# Designing a minibinder for LSm1

Target, U6 snRNA-associated Sm-like protein LSm1 from Chlorophyta: MAAVPLGAGAGAPPAPPQLDYPPPGTALVEELDKKLLIQLRDGRKIIGVLRSFDQFANLVLEEAVERIIVGAQYSDIPLGMYLLRGENLVLMGQLDPNHEAPPGMRLVAEPVIREALRAEREEARLRGTMRARFDFLEME

Starting binder, 70 residues: SEEEEEDENFVTFVIIVPYPKFGFSEEELEELLREFLELMGFLSDELVEEIIEFLRENRAGILRFRYPRR

A model of the two together, with the target as the first chain:
């Protein structure tokens, strides 16, 4: 009964996301010198410390790694100082400086993750289902 | 100023480009977002739905989101 009015509110709902539209030239100032997880358009994931950016979100990262994830396995492949073009960025988030492992995932050596990746792609190719429908929609 | 504190009560992330302009379907963006949030350690269905709904209505170039930790 009381749940029908506003009080269906078990009190205030969780705070909505705080949204900010920073000017392009200062858009990533809060990210400077932070360890970031970056999701690219092609599916690659980069982790590194942001040292500089420009108004097009071209980035210079230090101590960068590419995180390759297959199933429950992952590996971080060192890239060192890495230049990222803004056109490839989709998502970026600040990680704890002590972030070491994804939840529920197992670290493996680079050769292991590369073989797992190869196997995953071969299985998808044989099934013809790895994003093939998506690719056709975008190409035509 | 922004380095003055790391607010441990919030998780911050940024979306750099409006998703419809680059050939992403909403389903593809949701999938990327789920992977991203899982790697960041705060994936939830409610959070994903809120972000996707927000993006449907607010399509700007660079967006910053701050969420309370749960």
């Amino acid at each position: 009964m009381a749940a029908v009015p506003l009080g269906a509110g078990a009190g205030a709902p969780p705070a909505p996301p705080q949204l900010d539209y920073p000017p392009p030239g200062t858009a990533l100032v809060e990210e400077l010198d932070k360890k970031l997880l970056i999701q690219l358009r092609d599916g690659r994931k980069i982790i590194g410390v942001l040292r500089s950016f420009d108004q097009f979100a071209n980035l210079v990262l230090e101590e960068a790694v590419e995180r390759i994830i297959v199933g429950a396995q992952y590996s971080d492949i060192p890239l060192g100082m890495y230049l990222l073009r803004g056109e490839n960025l989709v998502l970026m988030g600040q990680l704890d400086p002590n972030h070491e492992a994804p939840p529920g995932m197992r670290l493996v050596a680079e050769p292991v993750i590369r073989e797992a990746l190869r196997a995953e792609r071969e299985e998808a190719r044989l099934r013809g289902t790895m994003r093939a429908r998506f690719d056709f929609l975008e190409m035509e | 100023s922004e380095e003055e504190e790391e607010d441990e009560n919030f998780v911050t992330f940024v979306i750099i480009v409006p998703y419809p302009k680059f050939g992403f379907s909403e389903e593809e963006l949701e999938e990327l977002l789920r992977e991203f949030l899982e790697l960041m350690g705060f994936l939830s269905d409610e959070l994903v739905e809120e972000i996707i709904e927000f993006l449907r209505e607010n399509r700007a170039g660079i967006l910053r989101f701050r969420y309370p930790r749960r």

The binder's first strand pairs with the target's strand at Val90–Gln94, and its second with target Gln18–Asp20. Its first helix lies against target Leu37, Gln39, Lys45 and Leu91.

All structures here are models, so every effect on binding is a prediction rather than a measurement. Each mutant is compared with the template, the best design up to that point. Residues belong to the binder unless marked as the target's.

## 1. Phe22Glu/Arg64Leu

Loop residue Phe22 packs against target Arg41. Arg64, in the second strand, forms salt bridges with target Asp20, Glu30 and Glu31, plus hydrogen bonds to the target backbone.

The mutant is predicted to impair binding. Both replacements merely graze the target. Leucine cannot pair with the acidic patch, a likely cost, although Glu22 may share the blame.

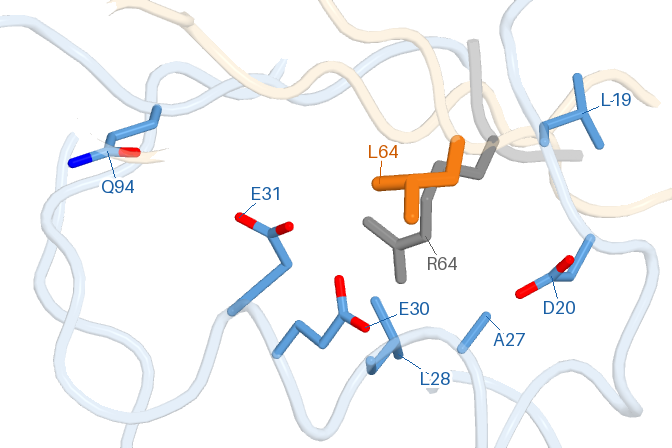
Arg64Leu near target Asp20, Glu30 and Glu31, with the old side chain gray, the new one orange and target residues blue. Dashes in these pictures mark polar contacts in a single prediction; a bond that most other predictions lack is treated as absent in the text.

## 2. Asn58Ala

Asn58, in the loop before the second strand, only brushes target Tyr21.

The calculation strongly favors alanine, and this mutant becomes the template. Ala58 makes little contact itself, but the binder shifts: Val14 reaches target Leu28, Phe54 meets target Pro17, and the Arg59 backbone bonds to target Tyr21, while Thr12 loses its bond to target Gln94. The smaller residue may let the loop settle better.

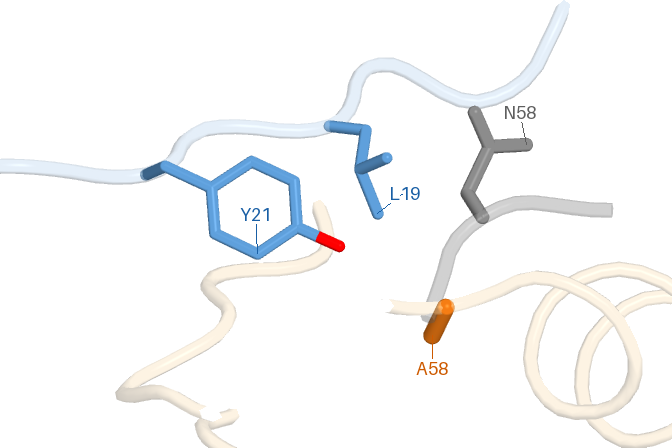
Asn58Ala beside target Leu19 and Tyr21.

## 3. Leu39Lys/Arg66Lys

Leu39, in the first helix, packs against target Leu37, Lys45, Ile69 and Pro102. Arg66 pairs its backbone with target Gln18 and forms salt bridges with target Asp20 and Glu30.

This pair badly underperforms in silico, and the model cannot place the binder reliably. A positive charge in the largely nonpolar site beside target Lys45 is a plausible cause, but Lys66 may contribute.

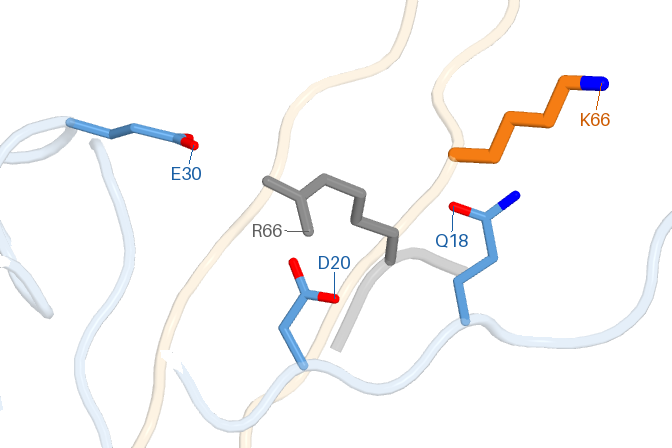
Arg66Lys laid onto the template's pose, with target Gln18, Asp20 and Glu30.

## 4. Phe13Gln

Phe13, in the first strand, lightly touches target Leu91, Met92 and Gly93.

Glutamine is predicted to impair binding severely. It skims target Gly93 and Gln94 as the binder moves, and Val14 and Ile16 lose their backbone bonds to target Met92 and Val90. The ring may help position the whole strand.

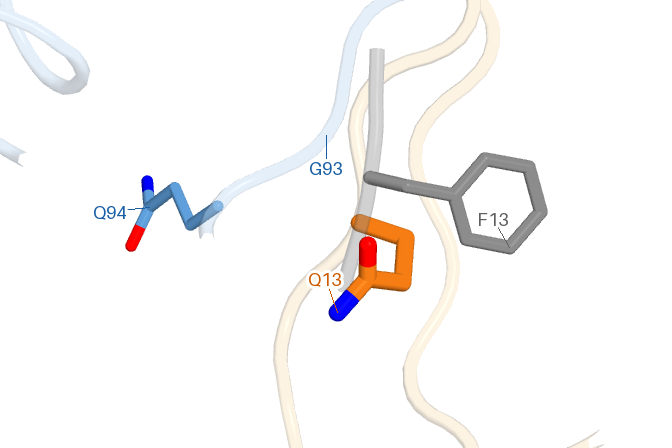
Phe13Gln near target Gly93 and Gln94, with the old binder laid onto the new pose.

## 5. Leu63Phe/Arg66His

In the second strand, Leu63 rests on target Leu19 and Tyr21, while Arg66 bonds to target Gln18, Asp20 and Glu30.

The calculation disfavors the combination. Phe63 keeps both partners, but His66 only packs against target Gln18, and Arg64 loses its backbone bond to target Asp20. Shorter and mostly uncharged, histidine probably serves the acidic patch poorly, though its effect is not isolated.

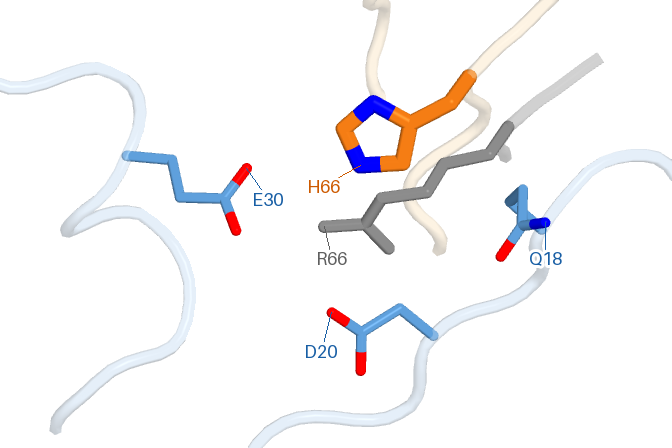
Arg66His with target Gln18, Asp20 and Glu30.

## 6. Pro18Arg/Glu30Lys

Loop residue Pro18 grazes target Arg41. The binder's Glu30, in the first helix, has no lasting target contact.

In silico, the mutant underperforms by a wide margin. Arg18 bonds to the backbone of target Gly86, and Lys30 finds no partner. The binder shifts and loses the three contacts gained with Ala58. Removing proline may loosen the loop, but the charge reversal could also matter.

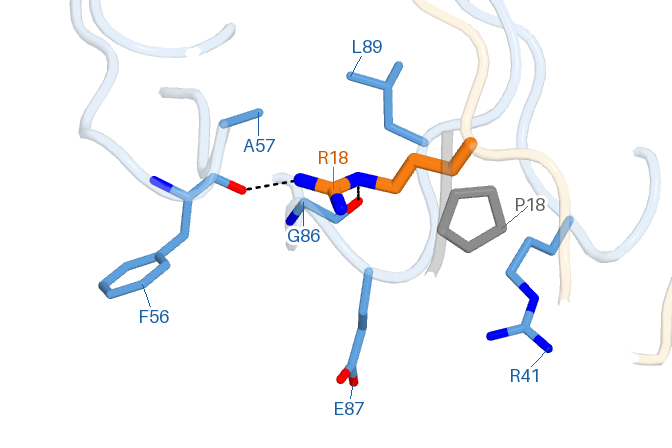
Pro18Arg near target Arg41, Gly86 and Leu89.

## 7. Glu31Leu

The binder's Glu31, also in the first helix, has no persistent partner on the target.

Predicted binding is essentially unchanged, so the template stays. Leu31 just reaches target Arg131, probably burying too little surface to help.

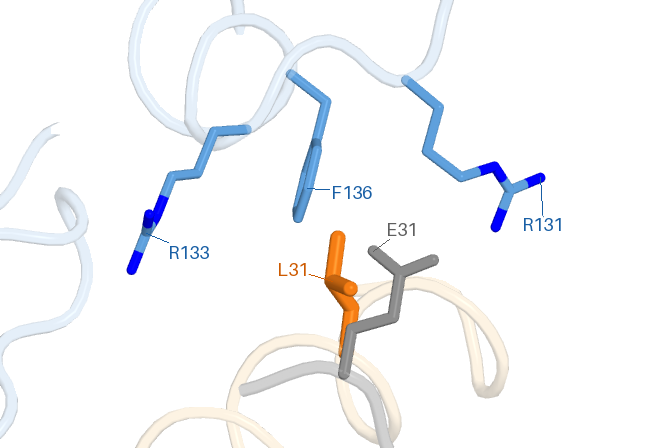
Glu31Leu near target Arg131, Arg133 and Phe136.

## 8. Ile16Val/Ala58Tyr

Ile16, in the first strand, packs against target Leu89, Val90 and Met92 and pairs its backbone with target Val90. Ala58 sits at the edge of target Tyr21.

The mutant underperforms in silico. Val16 keeps the backbone bond but packs only against target Leu89. Tyr58 meets target Tyr21, yet Arg59 loses its bond there. Thinner strand packing or a crowded loop could be responsible.

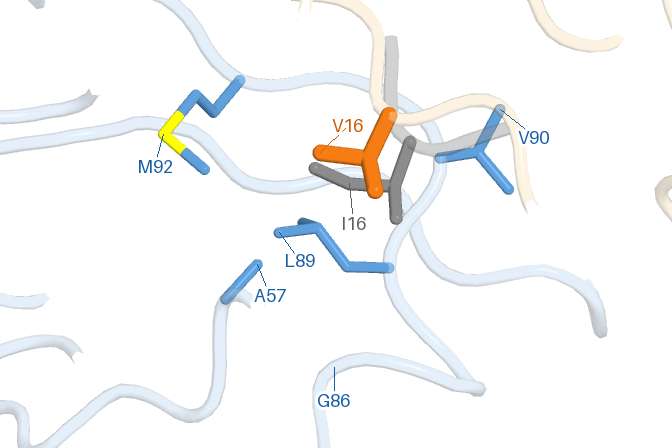
Ile16Val with target Leu89, Val90 and Met92.

## 9. Phe24Trp/Leu32Ser

Loop residue Phe24 brushes target Arg41. Leu32, in the first helix, packs against target Gln39, Val90 and Leu91.

These mutations are disfavored by the calculation. Trp24 gains packing against target Arg41 and Phe136. Ser32 hydrogen-bonds to target Gln39 but gives up the nonpolar contacts, a loss that may outweigh both gains.

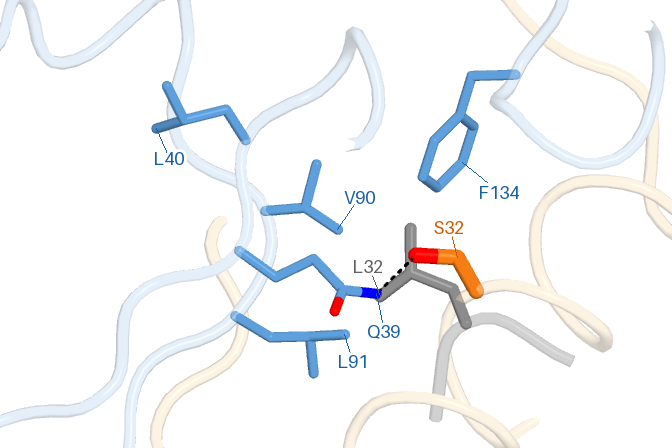
Leu32Ser with target Gln39, Val90 and Leu91.

## 10. Phe13Met

The Phe13 ring lies loosely against target Leu91–Gly93.

Predicted binding is greatly impaired. Met13 only skims target Met92–Gln94, the binder moves, and Ile16 again loses its backbone bond to target Val90. Since nonpolar methionine fares poorly just as glutamine does, the position probably needs the ring's bulk and rigidity.

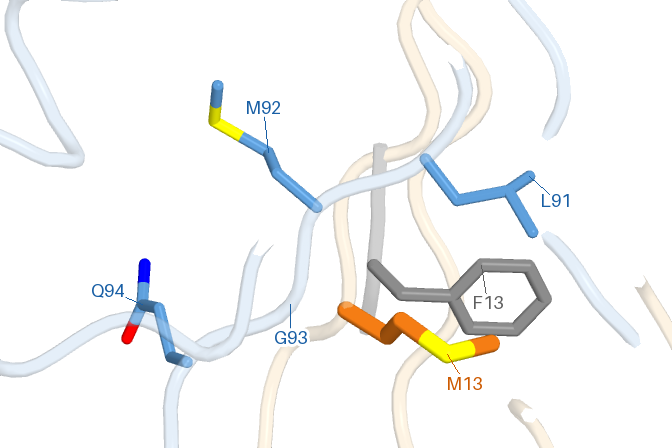
Phe13Met beside target Leu91, Met92, Gly93 and Gln94.

## 11. Arg59Lys/Phe65Val

Loop residue Arg59 packs against target Tyr21 and bonds to it through its backbone. Phe65, in the second strand, rests on target Leu19.

The pair is predicted to improve binding and joins Ala58 in the template. Lys59 keeps the backbone bond, and Val65 still covers target Leu19. Glu50 replaces Phe54 against target Pro17, while Leu63 and Arg64 gain packing against target Asp20 and Pro22, respectively. Valine suits strands and may allow a closer fit, but neither mutation can be credited alone.

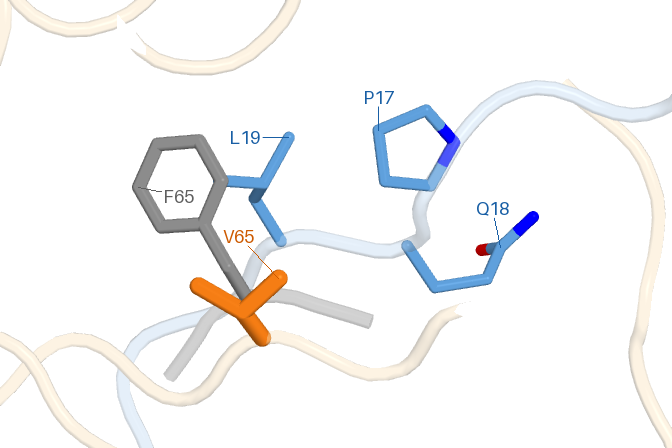
Phe65Val with target Pro17, Gln18 and Leu19.

## 12. Phe13Met/Leu33Glu

In this template, Phe13 and helix residue Leu33 both pack against target Leu91.

The calculation heavily disfavors this mutant. Glu33 still touches target Leu91, but Met13 loses contact, the binder shifts, and Val14 comes away from target Leu28 and Met92. Met13 was costly by itself in the previous template, so any added penalty from Glu33 is uncertain.

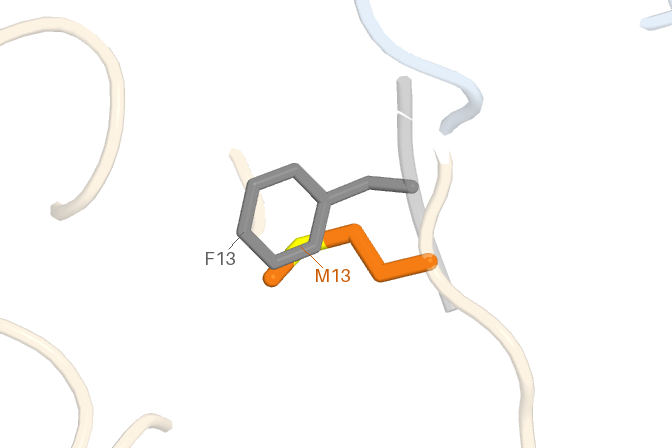
Phe13Met, with the old binder laid onto the new pose and no target residue close enough to draw.

## 13. Ile15Thr/Arg66Glu

Ile15, in the first strand, packs against target Leu91. Arg66 pairs its backbone with target Gln18 and forms a salt bridge with target Glu30.

A large impairment of binding is predicted. Thr15 only grazes target Val90, Glu66 has no stable partner, and the displaced binder loses its backbone bonds at Val14 and Ile16. Reduced nonpolar packing and repulsion from the acidic patch could both contribute.

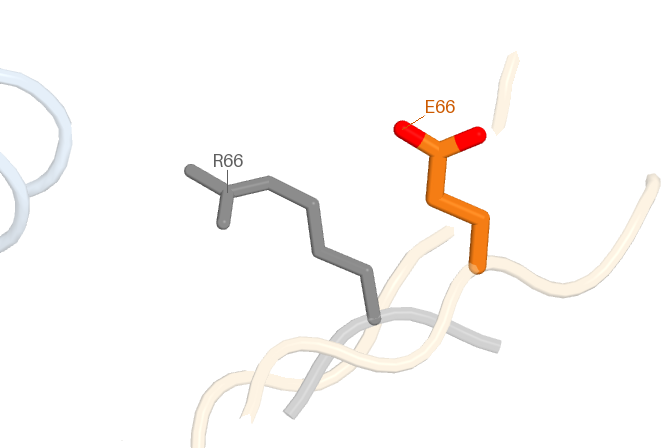
Arg66Glu, with the old binder laid onto the new pose and no target residue within drawing range.

## 14. Ile51Leu

Ile51, in the second helix, makes slight contact with target Leu19.

The calculation favors neither version, and the template is kept. Leu51 makes the same light contact, suggesting that this peripheral position accepts either shape.

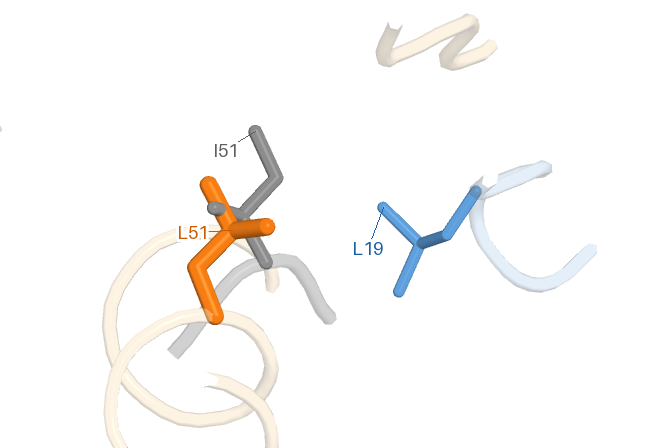
Ile51Leu beside target Leu19.

## 15. Gly61Trp

Gly61 begins the second strand, just within reach of target Tyr21.

Tryptophan is strongly disfavored by the calculation. It makes no lasting target contact, Lys59 loses its bond to target Tyr21, and Phe13 leaves target Leu91. The backbone here may need glycine's flexibility or small size.

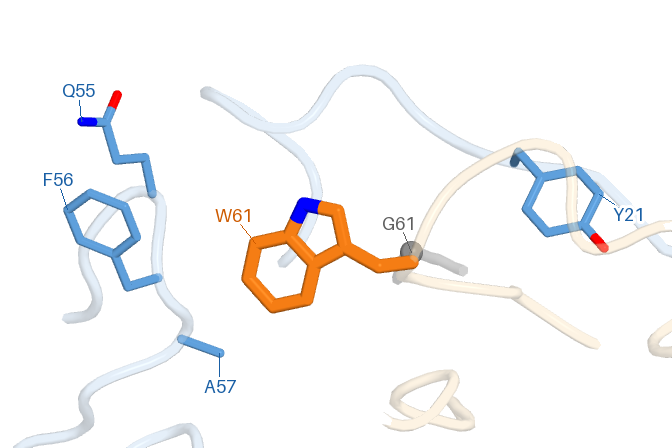
Gly61Trp near target Tyr21, Gln55, Phe56 and Ala57.

## 16. Ala60Val

Ala60, in the adjoining loop, also brushes target Tyr21.

This mutant underperforms sharply in silico. Val60 has no steady partner, the Lys59 bond disappears again, and both Phe13 and Leu33 leave target Leu91. Even a modest branched side chain may distort this loop.

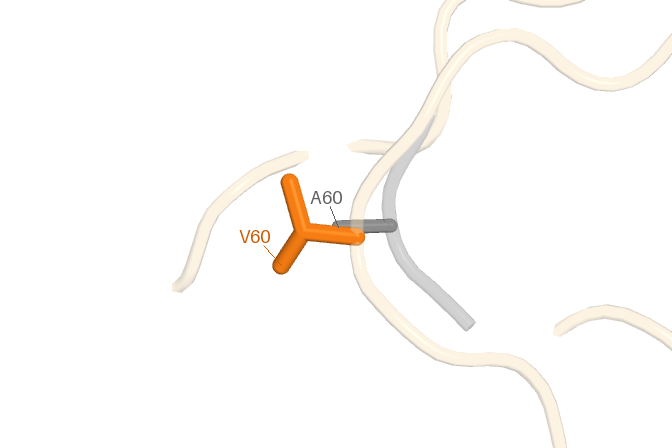
Ala60Val, with no target residue close enough to draw.

## 17. Glu2Gln

Glu2 lies in the N-terminal tail, without a regular target partner.

The mutation is about neutral for predicted binding and is not carried forward. Gln2 also stays off the interface, so the charge here probably matters little.

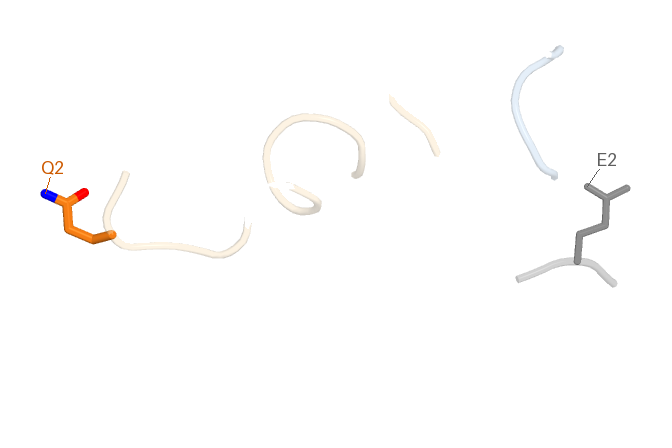
Glu2Gln, with the old binder laid onto the new pose and no target residue near enough to show.

## What the predictions favor

The best design is mutant 11, carrying Asn58Ala/Arg59Lys/Phe65Val. It far outperforms the starting binder in silico, and its interface is modeled with confidence.

Final binder: SEEEEEDENFVTFVIIVPYPKFGFSEEELEELLREFLELMGFLSDELVEEIIEFLREAKAGILRVRYPRR

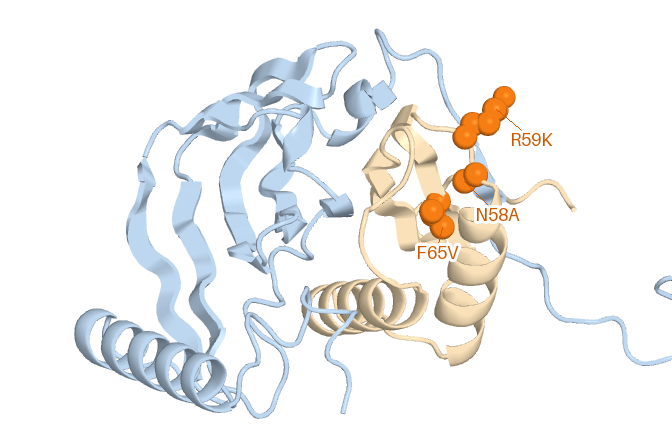
The final complex, with the target pale blue, the binder pale orange and the mutated side chains as orange spheres.

The predictions favor a binder that pairs with two target strands: Val14 and Ile16 with target Met92 and Val90, and Arg64 and Arg66 with target Asp20 and Gln18. The first pairing appears to rely on an aromatic ring at position 13, where glutamine and methionine both fare poorly.

Nonpolar side chains at 15, 16, 32, 33, 36, 39 and 40 cover the surface around target Leu37, Val90, Leu91 and Met92, while Glu35 pairs with target Lys45 and Arg133. Leu63 and Val65 cover target Leu19, and arginines at 64 and 66 complement target Glu30 and Glu31. Every mutant that removes one of these arginines or makes that nonpolar face more polar is disfavored, though each also carries a second mutation.

Near target Tyr21, the models prefer small residues: alanine at 58 and 60, and glycine at 61. Positions 2, 31 and 51 tolerate the substitutions tried. Avoid crowding the loop at 58–61, placing charges on the nonpolar face, or trading strand pairing for new contacts at the rim.